The binder covers a patch of the target where a short helical stretch, rich in tryptophan and aliphatic side chains, lies beside loops bearing a phenylalanine and several charged residues. The target is a PhoD-like phosphatase metallophosphatase domain-containing protein from a Gammaproteobacteria bacterium, and the sequence may cover just one domain. All structures and outcomes here come from computation, so they are predictions and not measured affinities.

Target sequence: MYFSENINLKDKKILILGLDTRYFRSPLVGEKRNYIATTDTSTTILGEEQWEWLESKFQKETNLIILVSSIQILATNHGFEKWSNFPHEKERLLSLIKESKKPVILVSGDRHKGAIYKQDNLYELTTSSLNKPLPGWLETIWKETDPLILGTMHYDMNYGVIRIESSGVISVELKGKEGEILQKASLKI

Starting binder sequence: MSEDERDEMLAEKMLNVAKEAMKKNGGGTVKMKDVKKEYAARIGNLPEELHELAYEVLYEIEQQVDDEIEVDEDIVKALEEILEEYRRRR

Co-folded model of the target and the binder:
């Protein structure tokens, strides 16, 4: 189900919003693992009740929103389930974020590999599975690309760290198994 | 099973499937479609704890490699080099 969680770090209010992208979702268009964008704007990912909840949460006084989606929001190129399969829902979400004028970081998974995605000033941190990451040898031979990936897609085990400093600097880091930084982005609140 | 051991087993499976498909085609190149089909058919021969990841590898390849792309000796050599590296680590 979907949820909200407030975190207070000194003088910063962090709002974590978990989305439910499965229970209310309309049928996907296309074939399994080869889904395409729908043209039917009556379809939904979240459902109207969840949309109203989400919109109300964006009105709260917060310094940072961390928005968690099991499926990727910004990714465009792959044929698995993603927000890009429902362009009107993706645009509704991006418009909500933009109009809020609040700092937002997107977090997603479901891909067994990881990257930071960037569109304008919006970052999405996609991380691998901790116990079943896709093997690194796939990167050598058949690496995924997407125009919104910052840097490259990373195979093998990886995880994300969102570091919030008292200065207001926020670091979004994708890290490998040994703690090495694979990709990094930052913003200020 | 260690991450290296499972990744090695999956690479070895892919190599063996590619080589067998090419052998059936008179030693020439084959379509990726045929390699995917043979790999999928042989997932069950892997240890049960690898089946889920083996399917994820298949799905990744389905995304990244068109069915009509040819699999040739360059791919075989790349997989052989990967396996040599795993063997050196053991």
């Amino acid at each position: 189900m979907y949820f909200s969680e407030n975190i207070n770090l000194k003088d910063k209010k962090i709002l974590i919003l978990g989305l439910d992208t499965r229970y209310f979702r309309s049928p996907l268009v296309g074939e399994k693992r080869n889904y395409i964008a729908t043209t039917d704007t009556s379809t939904t990912i979240l459902g109207e009740e969840q949309w109203e909840w989400l919109e109300s949460k964006f009105q709260k006084e917060t310094n940072l929103i961390i928005l968690v989606s099991s499926i990727q929001i910004l990714a465009t190129n792959h044929g698995f389930e993603k927000w890009s399969n429902f362009p009107h829902e993706k645009e509704r979400l991006l418009s909500l974020i933009k109009e809020s004028k609040k700092p937002v970081i997107l977090v997603s998974g479901d891909r067994h590999k990881g990257a930071i995605y960037k569109q304008d000033n919006l970052y999405e941190l996609t991380t691998s599975s901790l116990n079943k990451p896709l093997p690194g040898w796939l990167e050598t031979i058949w690496k995924e690309t997407d125009p919104l990936i910052l840097g490259t897609m990373h195979y093998d085990m990886n995880y994300g760290v969102i570091r919030i400093e008292s200065s207001g600097v926020i670091s979004v880091e994708l890290k490998g198994k040994e703690g090495e930084i694979l990709q990094k982005a930052s913003l200020k609140i | 099973m260690s991450e290296d051991e499972r990744d090695e087993m999956l690479a070895e499976k892919m190599l063996n499937v590619a080589k067998e498909a090419m052998k059936k085609n008179g030693g020439g190149t084959v379509k990726m479609k045929d390699v995917k089909k043979e790999y999928a058919a042989r997932i069950g021969n892997l240890p049960e704890e690898l089946h889920e990841l083996a399917y994820e590898v298949l799905y990744e390849i389905e995304q990244q490699v068109d069915d009509e792309i040819e699999v040739d000796e360059d791919i075989v050599k790349a997989l052989e080099e990967i396996l040599e590296e795993y063997r050196r680590r053991r």

The binder is a helical minibinder of 90 residues. At the start, its helices 1 and 4 flank target W137, and M32 on helix 2 rests against target W142. Helix 3 runs from target L138 and W142 across the loops carrying R33, F80, K113 and E144.

## Trial 1: Q64T

Q64T, on binder helix 3, gives a better predicted binder than the starting design. The glutamine lies against target W142 and E144, while the shorter threonine keeps only E144. Elsewhere, binder E60 gains a salt bridge to target R111, E56 a hydrogen bond to target H112, and Q63 a contact with target R33. Binder E3 loses its salt bridge to target K177, E52 no longer packs against target K132, and D7 moves away from the like charge of target D156.

A compact, neutral residue may let helix 3 settle more comfortably against the charged loops, though with so many shifts the cause is uncertain. Q64T is carried forward.

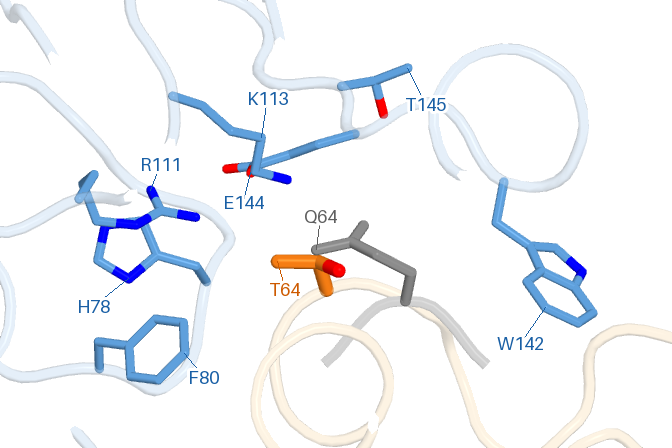
Binder Q64T near target R111, K113, W142 and E144, with the old side chain in gray, the new one in orange and target residues in blue. Each close-up shows one of several predicted models, with close polar atoms joined by dashes; the text follows the consensus of the predictions, so the two can differ.

## Trial 2: I82V

With I82V on helix 4, the design is expected to be a stronger binder than the best design so far. Isoleucine touches target W137, T140 and I141, whereas valine, one carbon smaller, touches only W137. Lost contacts do not readily explain a gain, although the smaller hydrophobic group may fit more easily beside the tryptophan. I82V is kept alongside Q64T.

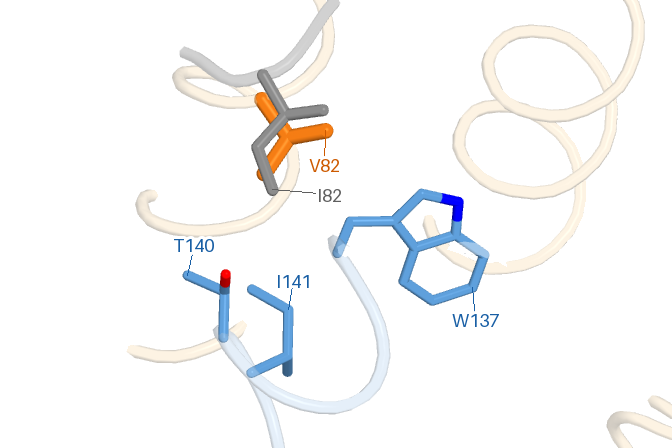
Binder I82V with target W137, T140 and I141.

## Trial 3: M32T

M32T on helix 2 makes a poorer predicted binder. Methionine lies against target W142, and threonine keeps that contact while adding a hydrogen bond to it. Binder I61 also comes into contact with W142, and E56 loses its hydrogen bond to target H112.

A long, flexible, nonpolar side chain probably covers the indole ring better than a short polar one, and a new hydrogen bond need not repay the cost of taking a hydroxyl out of water. M32 stays.

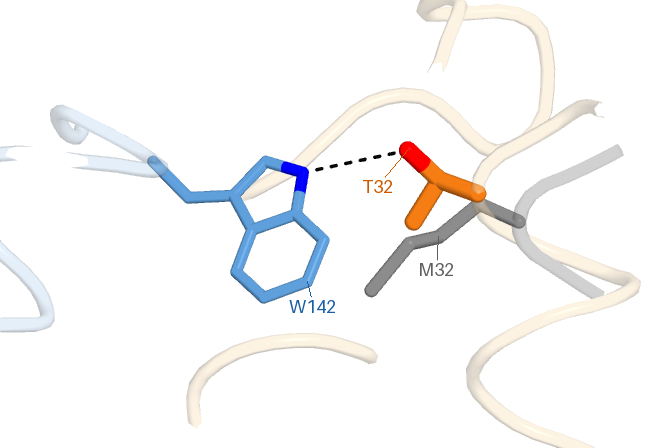
Binder M32T beside target W142.

## Trial 4: A78S

A78S on helix 4 leaves predicted binding about the same. Alanine only grazes target I141, and so does serine. The added hydroxyl seems to matter little at this edge of the interface, and the best design so far keeps its alanine.

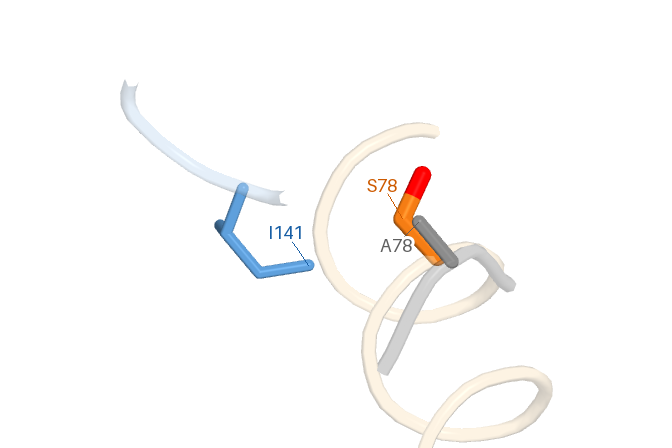
Binder A78S beside target I141.

## Trial 5: D7P

The design with D7P on helix 1 is expected to be a far weaker binder. The aspartate residue sits against target P135 and forms a hydrogen bond with W137 that involves the backbone. The proline variant cannot be placed on the target with confidence, so its contacts are unknown.

Proline lacks an amide hydrogen and tends to bend a helix, so it plausibly disturbs the part of helix 1 that meets W137. D7 is retained.

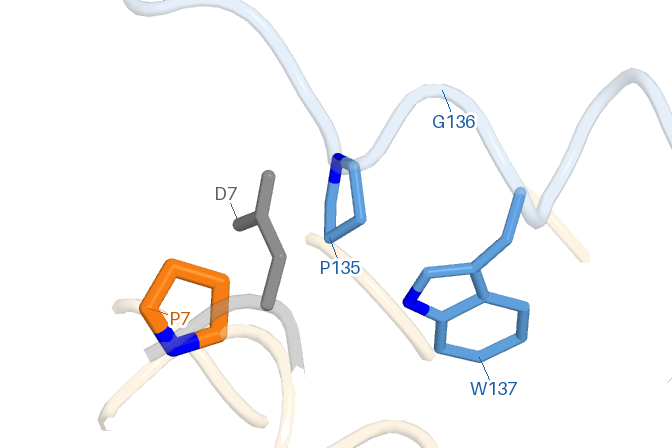
Binder D7P, with the variant laid onto the earlier design's pose, near target P135, G136 and W137.

## Trial 6: E20K

E20K, also on helix 1, yields neither a better nor a poorer predicted binder. Neither the glutamate nor the lysine makes a lasting contact with the target, which probably explains why reversing the charge has so little effect. The substitution is not taken up.

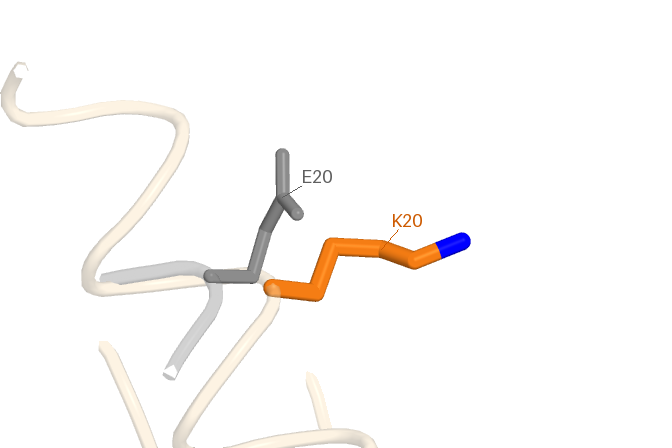
Binder E20K, with no target residue close enough to be drawn.

## Trial 7: Q63D

Q63D on helix 3 produces a far poorer predicted binder. Glutamine hydrogen-bonds to the backbone of target R33 and lies against R33, N34, G79 and F80, while its own backbone hydrogen-bonds to that of G79. Aspartate keeps the backbone bond and the contacts with G79 and F80, but no longer reaches R33 or N34.

It forms no salt bridge with the arginine, so the likely cost is a charge pressed against a glycine and an aromatic ring with nothing to balance it. The aspartate is dropped.

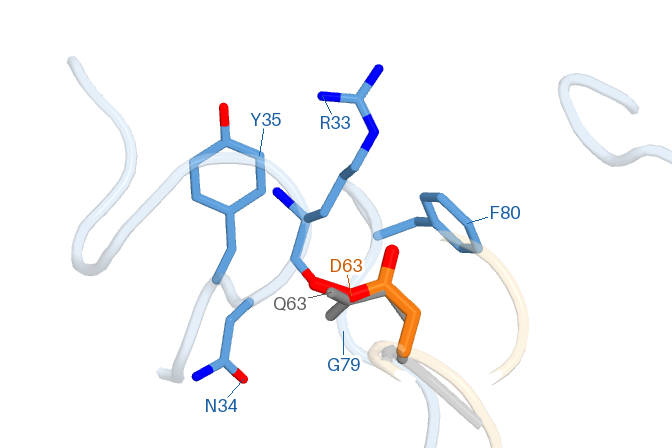
Binder Q63D among target R33, N34, Y35, G79 and F80.

## Trial 8: Q63G

Q63G at the same position is expected to give a far stronger binder. All of the glutamine's side-chain contacts disappear, including its hydrogen bond to target R33, leaving only the backbone-to-backbone hydrogen bond with target G79. Binder I61 gains a contact with target W142.

Glycine usually costs some helix stability, but here the absence of a side chain may let the end of helix 3 sit snugly against the G79 loop. This suggests that the glutamine crowds the site despite its contacts, and that the aspartate suffers from more than the loss of them. Q63G joins Q64T and I82V in the best design so far.

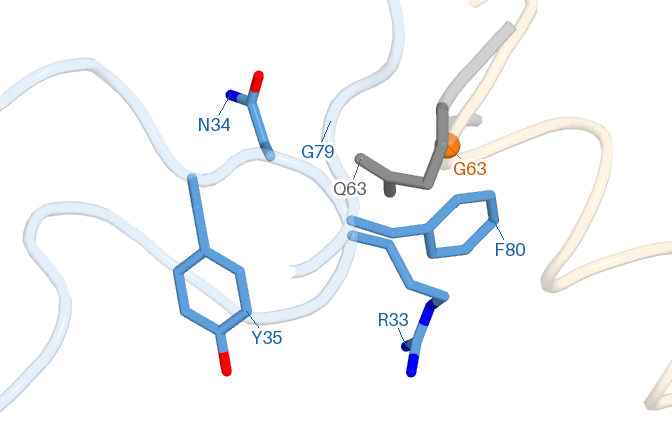
Binder Q63G with target R33, N34, Y35, G79 and F80.

## Trial 9: E62Y

A poorer predicted binder results from E62Y on helix 3. Glutamate both lies against target R33 and forms a salt bridge with it, while tyrosine keeps only the packing. An aromatic ring can pair well with arginine, but here it apparently does not make up for the lost charge pair. E62 remains.

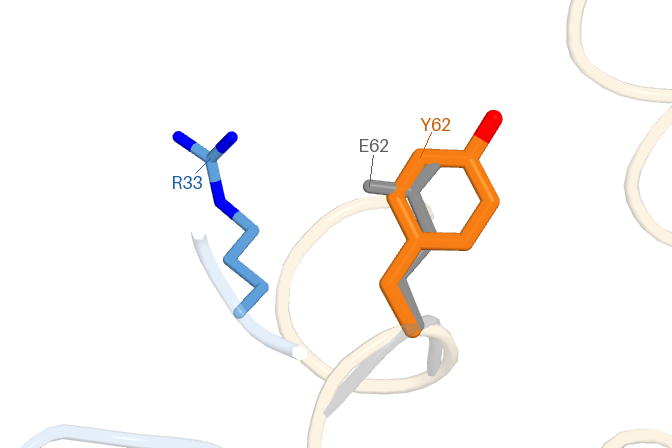
Binder E62Y beside target R33.

## Trial 10: E56I

With E56I on helix 3, the design is expected to bind about as well as the best design so far. By this stage the glutamate only brushes target H112 and L134. Isoleucine settles against H112 and K132, and binder E52 forms a salt bridge with K132. These extra contacts bring no evident benefit, perhaps because they lie on an exposed, polar rim. The isoleucine is not kept.

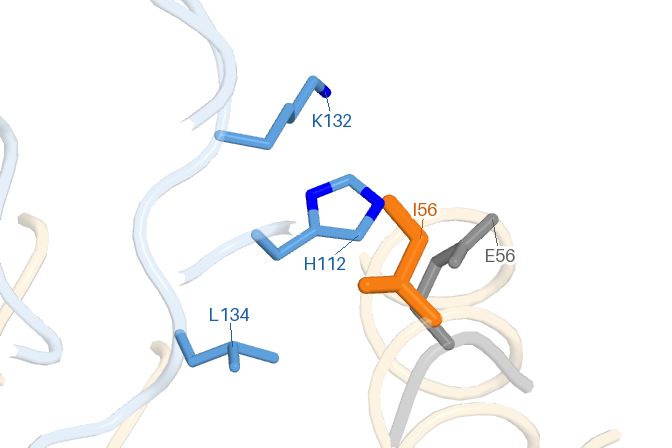
Binder E56I near target H112, K132 and L134.

## Trial 11: G63V

G63V makes the design a much poorer predicted binder. Valine preserves the backbone hydrogen bond to target G79 and adds contacts with R33, G79 and F80, but binder E60 loses its contact with F80.

The branched side chain probably acts as a wedge between helix 3 and the loop. Glycine is favored over a polar, an acidic and a hydrophobic residue here, which points to limited room as the main constraint. G63 stays.

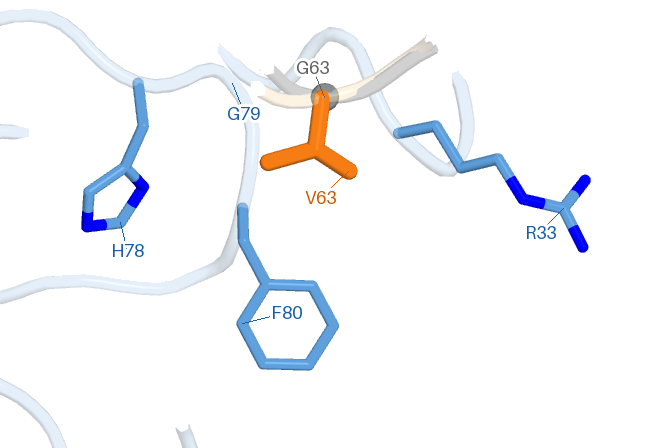
Binder G63V with target R33, H78, G79 and F80.

## Trial 12: A11I

After A11I on helix 1, the design is expected to be a weaker binder. Both alanine and isoleucine touch target W137, but the surroundings rearrange. Binder D7 and L10 now pack against the tryptophan, while D7 loses its backbone hydrogen bond with W137 and its contact with target P135. Binder Y86 also loses touch with W137.

Alanine seems to leave room for the indole between helices 1 and 4, and a bulkier residue shifts that fit. A11 is retained.

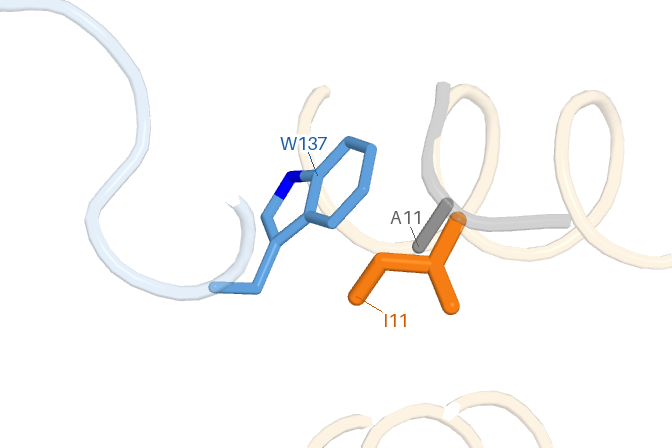
Binder A11I against target W137.

## Trial 13: L79M

L79M on helix 4 makes no appreciable difference to predicted binding. Leucine and methionine both lie against target W137 and I141. They are similar in size and both nonpolar, which appears to be enough at this position. The leucine is left in place.

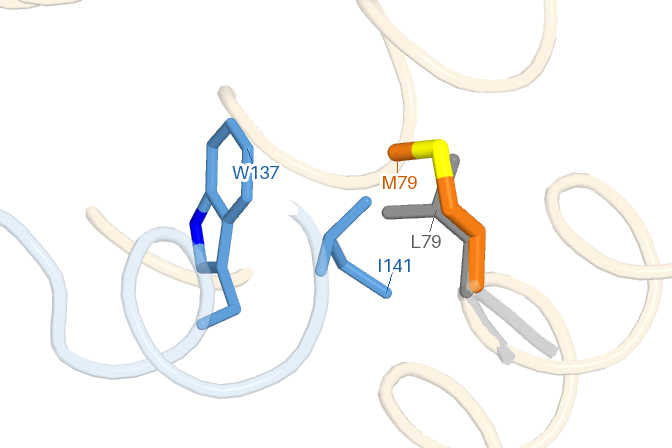
Binder L79M with target W137 and I141.

## Trial 14: T64E

T64E on helix 3 is expected to make a far weaker binder. Threonine rests against target E144. Glutamate keeps that contact and forms salt bridges with target R111 and K113, but it also brings its negative charge close to that of E144. Binder E60 loses its contact with target F80.

Repulsion may outweigh the salt bridges, especially as E60 already pairs with the same basic residues. Length may count too, since threonine is also favored over the uncharged glutamine. T64 is kept.

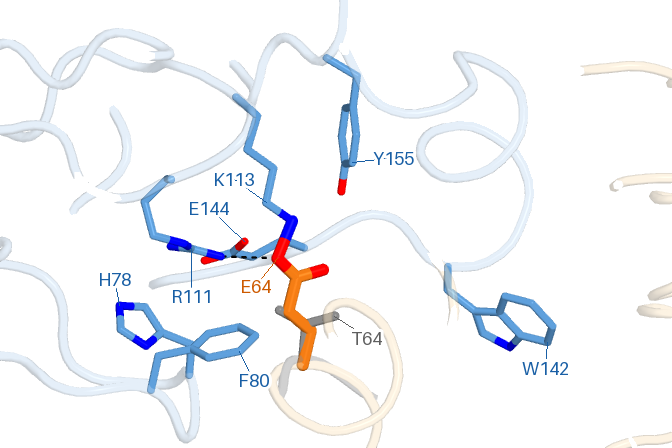
Binder T64E near target F80, R111, K113, W142 and E144.

## Trial 15: Y59P

Y59P, within helix 3, gives a far poorer predicted binder. Tyrosine lies against target R33, and proline still touches it. Binder L10 gains a contact with target W137, and E52 a salt bridge with target K132.

These contacts do not account for the drop. Proline probably distorts the helix that presents E60, I61 and E62, and losing the aromatic ring beside the arginine may add to the cost. The tyrosine stays.

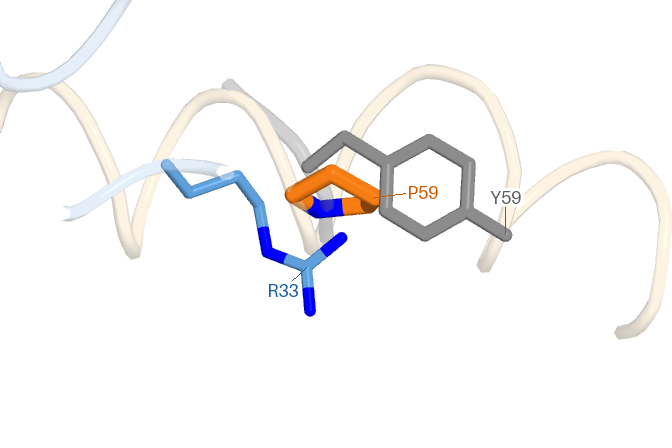
Binder Y59P beside target R33.

## Trial 16: V57L

Predicted binding is essentially unchanged by V57L on helix 3. Valine touches target P135 and L138, while leucine keeps L138 and trades P135 for W137. One nonpolar contact seems to substitute for another, and the valine is kept.

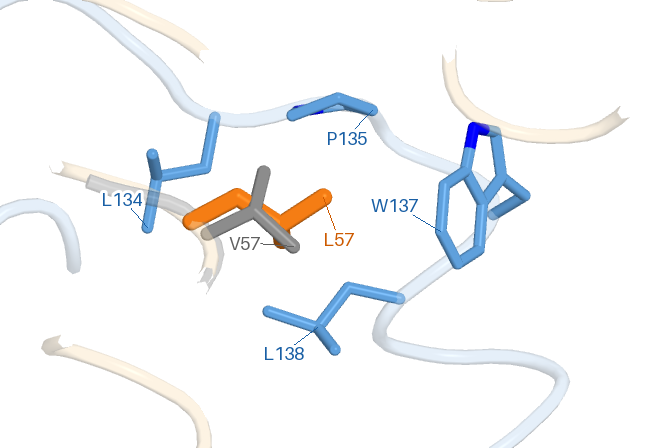
Binder V57L near target L134, P135, W137 and L138.

## The best design and what the target favors

The best design overall carries Q63G + Q64T + I82V. It is a far better predicted binder than the starting design, and its interface is modelled with confidence.

Final binder sequence: MSEDERDEMLAEKMLNVAKEAMKKNGGGTVKMKDVKKEYAARIGNLPEELHELAYEVLYEIEGTVDDEIEVDEDIVKALEEVLEEYRRRR

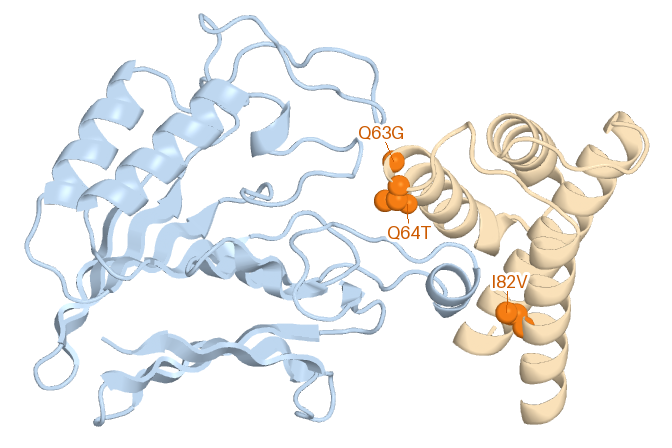
The whole final complex, with the target in pale blue, the binder in pale orange and the side chains that differ from the start as orange spheres.

The predictions favor a close, uncrowded fit around target W137, L138, I141 and W142. Binder D7, A11, M14, L79, V82 and Y86 surround W137, with alanine preferred to isoleucine at 11 and valine to isoleucine at 82. M14, M32, I61 and V65 cover W142, where methionine at 32 is preferred to threonine. Positions 57 and 79 accept the similar nonpolar residues tried, while the substitutions at 20, 56 and 78 make little difference.

Along the loops, the predictions favor glutamate at 62 to pair with target R33, and the best design retains E60 against target R111 and K113. They favor glycine at 63, where the backbone bonds to target G79, and a compact, neutral threonine at 64 beside target E144. They disfavor proline at 7 or 59, added bulk at 11, each side chain tried at 63, and glutamate at 64. Extra contacts alone are a poor guide on this surface, since every substitution carried forward makes a side chain smaller.